Biochemist: The target is an antibiotic biosynthesis monooxygenase from Flavobacteriaceae: MIMEIMVKFELSAQENHIENIKVFFEKILQDTRDFDGCTGAQVSRSEQNPDKIVLIEYWESDTHFQKYLDWRKQTGDFNTLGSMLTTDPDIQIFELITTA

The starting nanobody is: QVQLQESGGGLVQAGGSLRLSCAASGSISSLDGTGWYRQAPGKQRELLASILRNGDTLYADSVKDRFTISRDNAKNTVYLQINSLKPEDTAVYYCNSFTEQPSFTFKRYWGQGTQVTVSS

A model of the two together, with the target as the first chain:
């Protein structure tokens, strides 16, 4: 059974680098949305903790998401993002129970 | 294991320049990038500039007109040229290198820091 998923990335930005992260996602996020199996991607900033950023992605399956991760690693974009973070991203994968 | 050694700090008058060096040794072939940070007394450590394996550079807006990061691969050394120094640039300057690990995690290595003191 192939299950549609949501992936949540919690990111902790280096102080004074939020604009660099915004520019980074403006450059790369459309490639994510265009990748086979992606059904949505949004990045948002916490109102209460402005160094916290959440990226939500929707994928047709975990297999699609894993192929995307392999591709993104090869581009070097994970290194670029990682250089702007204070801690490792927190990545959680959720099965969609319902779309109602 | 990676070891980082900063050098090039010191006392300098306002308006002066320094070139800081971060020499890397050990298992350095896996490093994905290096950044320069500073920490003034009573303040949080702030990232000033980064240079990535592919040569791309990033700068904090506050320093991009005065600071330049560069790398000499033959010497395994990353430099931070700091120009037009002001008393508010007084801080301990640290280099940090990182390696991307599986599962989008990063192993980070820190130097011990080099003091920069800018007198008016």
């Amino acid at each position: 059974m192939i299950m549609e998923i949501m992936v949540k990335f919690e990111l902790s930005a280096q102080e004074n680098h939020i604009e660099n992260i915004k520019v980074f996602f403006e450059k790369i996020l459309q490639d994510t949305r265009d990748f086979d199996g992606c059904t949505g991607a949004q990045v948002s900033r916490s109102e209460q903790n402005p160094d916290k950023i959440v990226l939500i992605e929707y994928w047709e399956s975990d297999t699609h998401f894993q192929k995307y991760l392999d591709w993104r690693k090869q581009t070097g974009d994970f290194n670029t993002l990682g250089s702007m973070l204070t801690t490792d991203p927190d990545i959680q994968i959720f099965e969609l129970i319902t779309t109602a | 294991q990676v070891q980082l050694q900063e050098s090039g700090g010191g006392l300098v008058q306002a308006g002066g320049s320094l070139r800081l060096s971060c020499a890397a040794s050990g298992s350095i072939s896996s490093l994905d990038g290096t950044g320069w940070y500073r920490q003034a007394p009573g303040k949080q450590r702030e990232l000033l500039a980064s240079i990535l394996r592919n040569g791309d550079t990033l700068y904090a807006d506050s320093v991009k007109d005065r600071f330049t990061i560069s790398r000499d691969n033959a010497k395994n050394t990353v430099y931070l040229q700091i120009n037009s120094l002001k008393p508010e640039d007084t801080a301990v300057y640290y280099c940090n290198s990182f390696t991307e690990q599986p599962s989008f995690t990063f192993k980070r290595y820190w130097g011990q820091g080099t003091q920069v003191t800018v007198s008016s």

Structural biologist: Every structure and every effect on binding here comes from a computational prediction of the interface, not from a measurement.

Biochemist: I only have budget for variants that improve binding. Does E100Q, numbering sequentially along the chain, qualify?

Structural biologist: It qualifies; predicted binding goes up, and this becomes the working design. Glutamate or glutamine, this CDR3 residue only grazes target K73, F78 and N79. Elsewhere, binder F106 loses contact with target P89, and binder R108 loses its hydrogen bond to target L85. The contacts don't explain the gain, though shedding a negative charge may make this edge easier to bury.

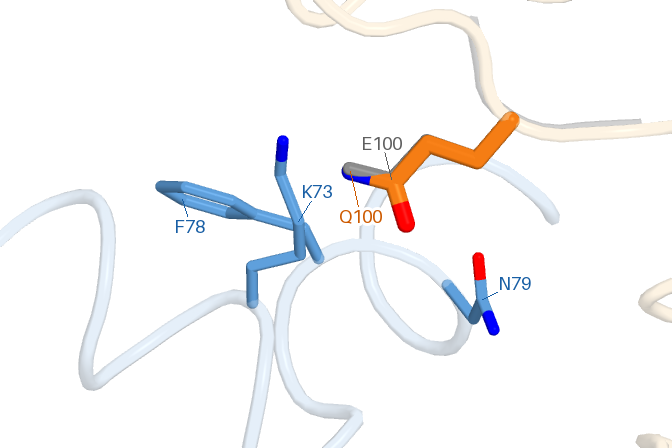
E100Q, with the old side chain in gray, the new one in orange, and target K73, F78 and N79 in blue. Dashes in these pictures mark polar contacts in a single prediction; only those that persist from model to model count as bonds in the text.

Biochemist: How's binding affected by S50G?

Structural biologist: Very negatively, in the prediction. This CDR2 serine only brushes target S83, yet with glycine the nanobody can't be placed reliably. Glycine may loosen the backbone that positions neighboring contact residues.

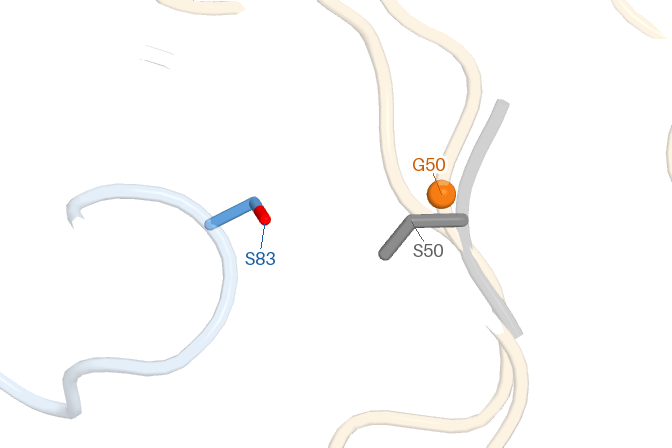
S50G beside target S83.

Biochemist: Tell me whether the Y59K variant gains or loses affinity for the target.

Structural biologist: Neither; predicted affinity is about unchanged, so tyrosine stays. Either residue at this CDR2 position hydrogen-bonds to target N20 through its own backbone, which probably explains why the side chain matters little.

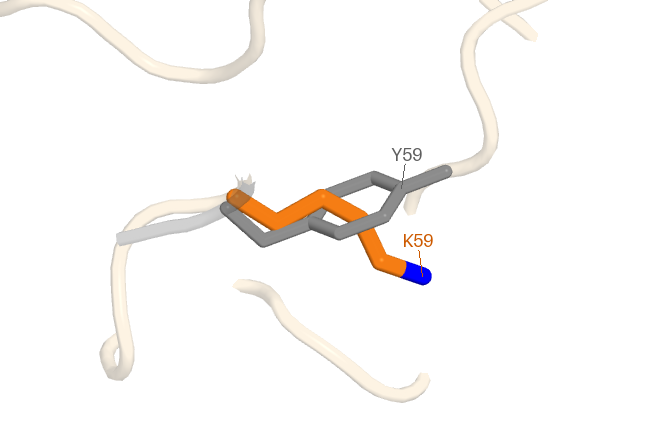
Y59K, with no target residue close enough to draw.

Biochemist: Is binding preserved, improved, or reduced following F106L?

Structural biologist: Reduced, as modelled. Leucine keeps this CDR3 position's packing against target G82 and its backbone hydrogen bond to target D88. The contacts give no clear reason, but a flat ring may cover the exposed backbone at a glycine better than leucine does.

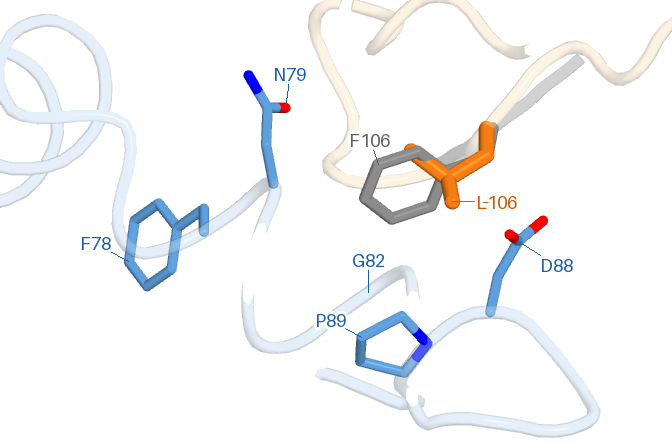
F106L among target F78, N79, G82, D88 and P89.

Biochemist: Does F104L earn a place in my budget?

Structural biologist: It doesn't; predicted binding is flat. Like phenylalanine, leucine in this part of CDR3 rests against target L69, F78 and I91. It also reaches target K73, which gains a hydrogen bond from the backbone of binder P102. This hydrophobic patch apparently doesn't require an aromatic ring.

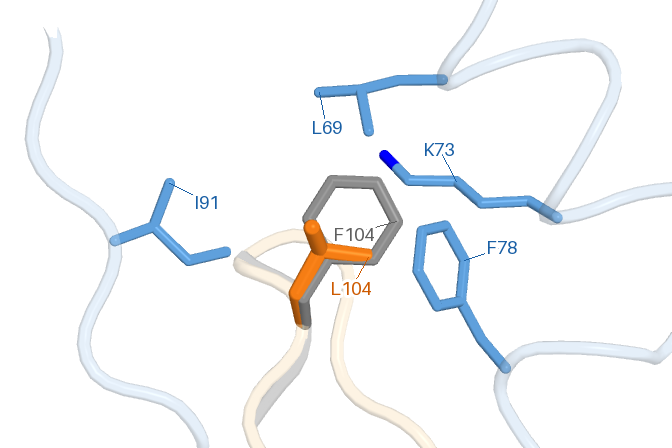
F104L with target L69, K73, F78 and I91.

Biochemist: What does F98K do to binding?

Structural biologist: It's predicted to hurt badly. The CDR3 phenylalanine lies against target N79 and S83, whereas the lysine variant has no trustworthy bound arrangement. Those partners are polar, but they seem to want a ring's broad face, and burying a charge may add a penalty.

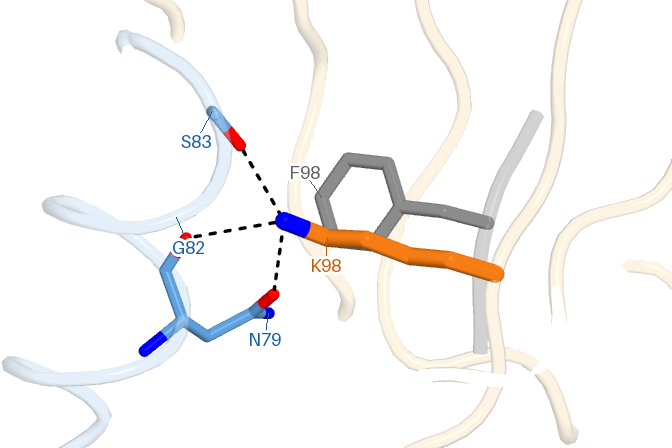
F98K near target N79, G82 and S83.

Biochemist: Does F104I gain or lose affinity?

Structural biologist: It loses predicted affinity. Isoleucine holds on to target F78 and I91 but gives up L69, although the bond from binder P102 to target K73 appears again. Since leucine is tolerated, shape is the likely problem: isoleucine branches nearer the backbone and may fill the patch less well.

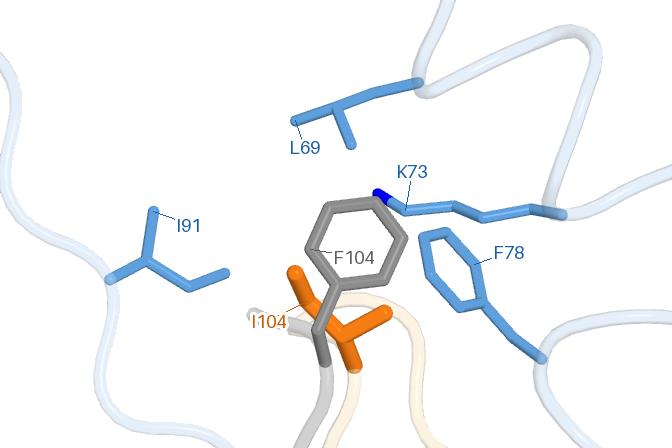
F104I with target L69, K73, F78 and I91.

Biochemist: Is binding preserved, improved, or reduced following R108A?

Structural biologist: Sharply reduced, by prediction. This CDR3 arginine hydrogen-bonds to the backbone of target G82, and with alanine no dependable binding mode emerges. A long donor reaching a backbone carbonyl may anchor the loop, which a methyl group cannot do.

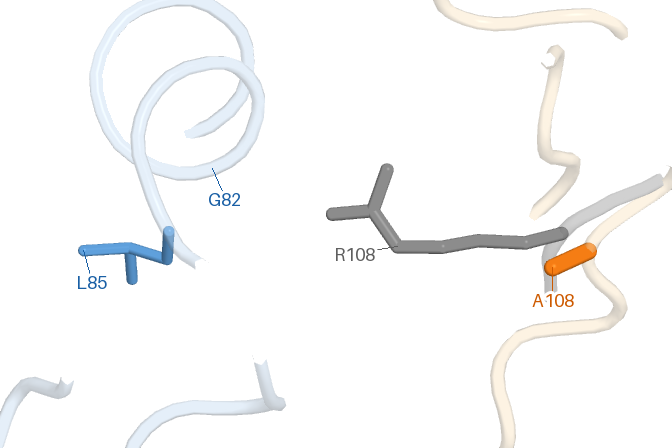
R108A laid onto the earlier design's pose, with target G82 and L85.

Biochemist: Does L58I qualify as an improvement?

Structural biologist: It does; computed binding goes up, and it joins E100Q in the working design. This CDR2 residue keeps its contact with target M84 and adds N20, so the different branching may fit that surface more snugly. In the framework, binder A60 now meets target N16, while binder L47 loses its backbone hydrogen bond to target H17.

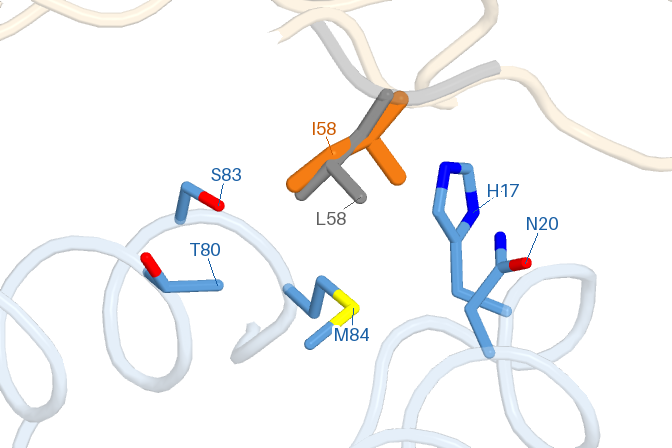
L58I among target H17, N20, T80, S83 and M84.

Biochemist: How's binding affected by S103P/T105S/F106W?

Structural biologist: It isn't, really, in the prediction, so these CDR3 edits aren't adopted. Position 103 has no lasting target contact either way, and 105 stays against target D88. Tryptophan keeps the contacts with target G82 and D88, spreads onto F78 and P89, and hydrogen-bonds to N79. Binder L47 regains its bond to target H17, while binder A60 leaves target N16. The added contacts bring no net benefit, and the edits' separate effects are unknown.

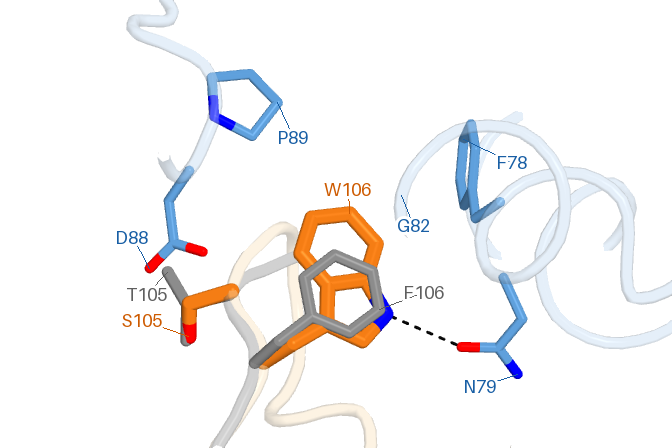
T105S/F106W with target F78, N79, G82, D88 and P89.

Biochemist: Tell me whether F98M gains or loses affinity.

Structural biologist: It loses a great deal of predicted affinity. Phenylalanine here sits against target S83; methionine touches N79 and G82 as well, and binder F106 also meets target N79. As with lysine, a flexible chain seems a poor substitute for the rigid ring, even without a charge.

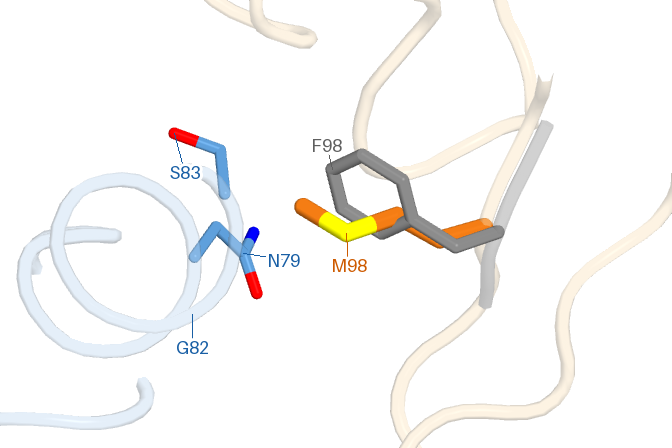
F98M near target N79, G82 and S83.

Biochemist: Does R108Y preserve, improve, or reduce binding?

Structural biologist: It greatly reduces modelled binding. The bond to the backbone of target G82 is gone, and the nanobody sits differently, with tyrosine bonding to the backbone of target K73 and lying against K73 and G76. Together with the alanine result, this suggests that arginine's reach and donor group help set the orientation.

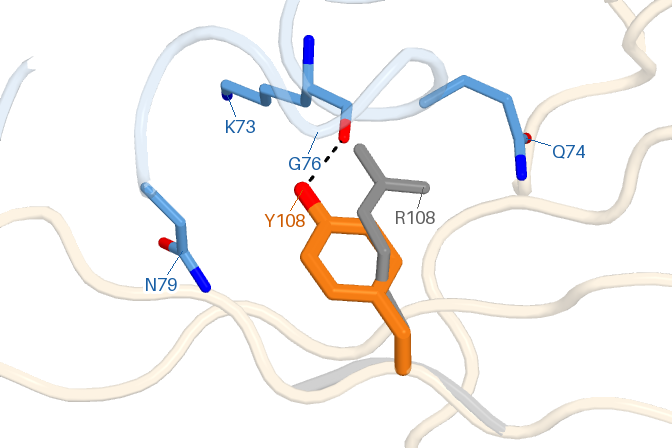
R108Y with the old binder laid onto the new pose, showing target K73, Q74, G76 and N79.

Biochemist: Is Q100D worth my budget?

Structural biologist: It isn't; expected binding falls steeply. Glutamine only skims target K73, F78 and N79, whereas aspartate forms a salt bridge with K73. Among other shifts, binder F104 trades target P89 for L69. Both acidic residues fare worse than glutamine here, so stripping water from a carboxylate may cost more than a salt bridge repays.

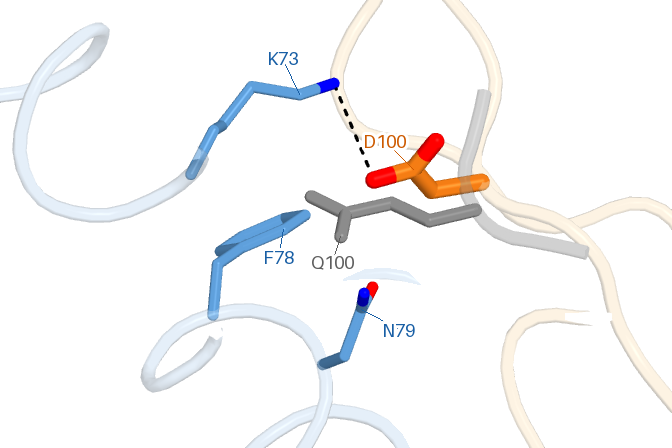
Q100D beside target K73, F78 and N79.

Biochemist: How does F104Y affect binding?

Structural biologist: Hardly at all, as computed, so phenylalanine stays. In the working design it touches target F9, F78, P89 and I91. Tyrosine keeps F78 but shifts to L69 and K73, perhaps to accommodate its hydroxyl. Binder Q100 and F106 settle against target F78, and binder Y37 hydrogen-bonds to target Q14, which may compensate.

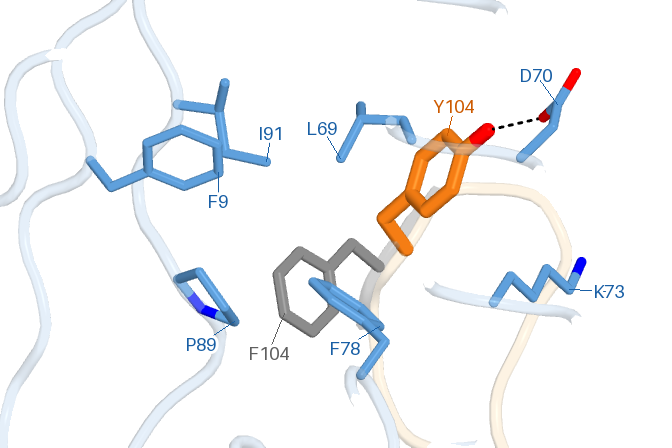
F104Y among target F9, L69, D70, K73, F78, P89 and I91.

Biochemist: Does the L52F variant gain or lose affinity?

Structural biologist: It's predicted to lose heavily. This CDR2 leucine rests on target T80. Phenylalanine extends to target N79 and S83 too, while binder F98 loses its contact with S83. The larger ring may crowd a neighbor that has tolerated no replacement.

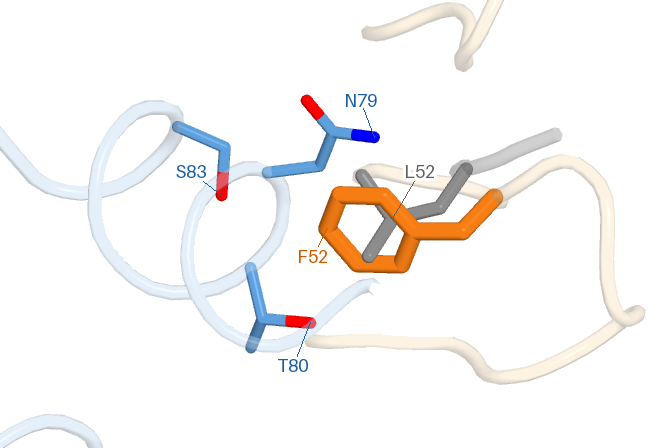
L52F with target N79, T80 and S83.

Biochemist: Is binding preserved, improved, or reduced following D56L/T105S/F106W?

Structural biologist: Improved, by prediction, and all three edits enter the working design. In CDR2, aspartate 56 has no stable partner, whereas leucine lies against target T80, whose methyl group offers a nonpolar surface. Binder S105 stays on target D88, and tryptophan again adds packing with target F78 and P89 and a hydrogen bond to N79. The contrast with S103P/T105S/F106W suggests that leucine helps, proline hinders, or both; no variant isolates the cause.

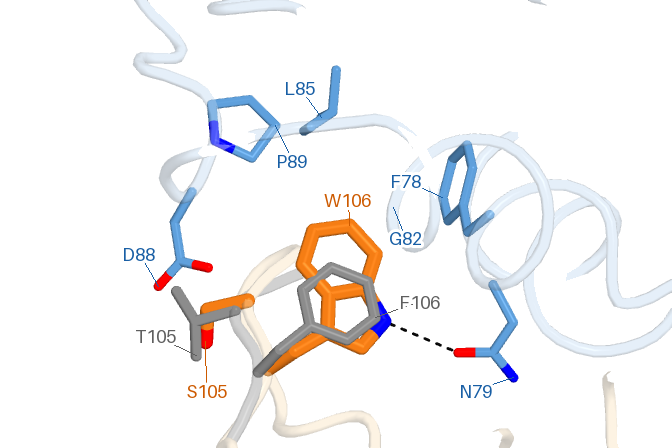
T105S/F106W with target F78, N79, G82, L85, D88 and P89.

Biochemist: On this working design, does F98M qualify for my budget?

Structural biologist: It doesn't; predicted binding drops sharply. Methionine keeps phenylalanine's contacts with target N79 and S83 and adds G82, but binder Q100 loses its packing against N79. The preference for a ring seems to survive the changes around it.

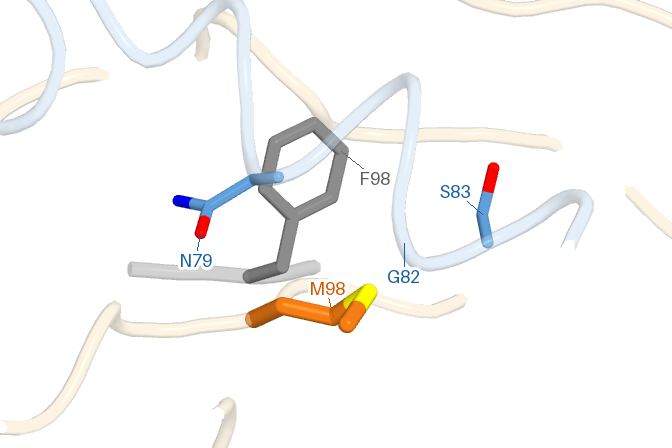
F98M with the old binder laid onto the new pose, showing target N79, G82 and S83.

Biochemist: Which design comes out best overall?

Structural biologist: The one carrying D56L/L58I/E100Q/T105S/F106W. It's predicted to bind far better than the starting nanobody, with a confidently modelled interface. Its sequence is: QVQLQESGGGLVQAGGSLRLSCAASGSISSLDGTGWYRQAPGKQRELLASILRNGLTIYADSVKDRFTISRDNAKNTVYLQINSLKPEDTAVYYCNSFTQQPSFSWKRYWGQGTQVTVSS

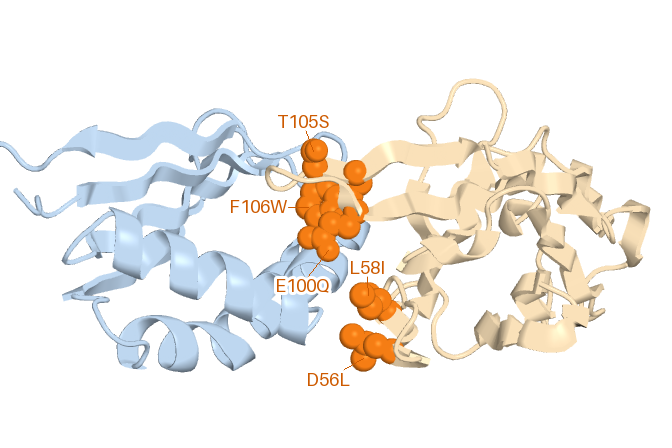
The whole final complex, with the target in pale blue, the binder in pale orange, and side chains that differ from the start as orange spheres.

Biochemist: So what does this target want from a binder?

Structural biologist: The predictions favor CDR2 and CDR3 closely covering the target's helical stretch from F78 to M84. In CDR3, that means phenylalanine at 98 against target N79 and S83, arginine at 108 reaching the backbone of target G82, and neutral glutamine at 100. Binder position 106 suits an aromatic residue, with its backbone bonded to target D88. Binder position 104 takes phenylalanine, leucine or tyrosine on the hydrophobic patch around target F78.

In CDR2, they favor medium-sized aliphatic side chains: leucine at 52 and, as part of a combined change, at 56, both against target T80, plus isoleucine at 58 against target N20 and M84. Binder position 59 makes its contact through the backbone and accepts lysine.

On the binder, they argue against acids at 100, flexible chains at 98, replacing arginine at 108, glycine at 50, a bulky ring at 52, isoleucine at 104 and leucine at 106. An extra contact, even a salt bridge, isn't enough by itself to improve predicted binding.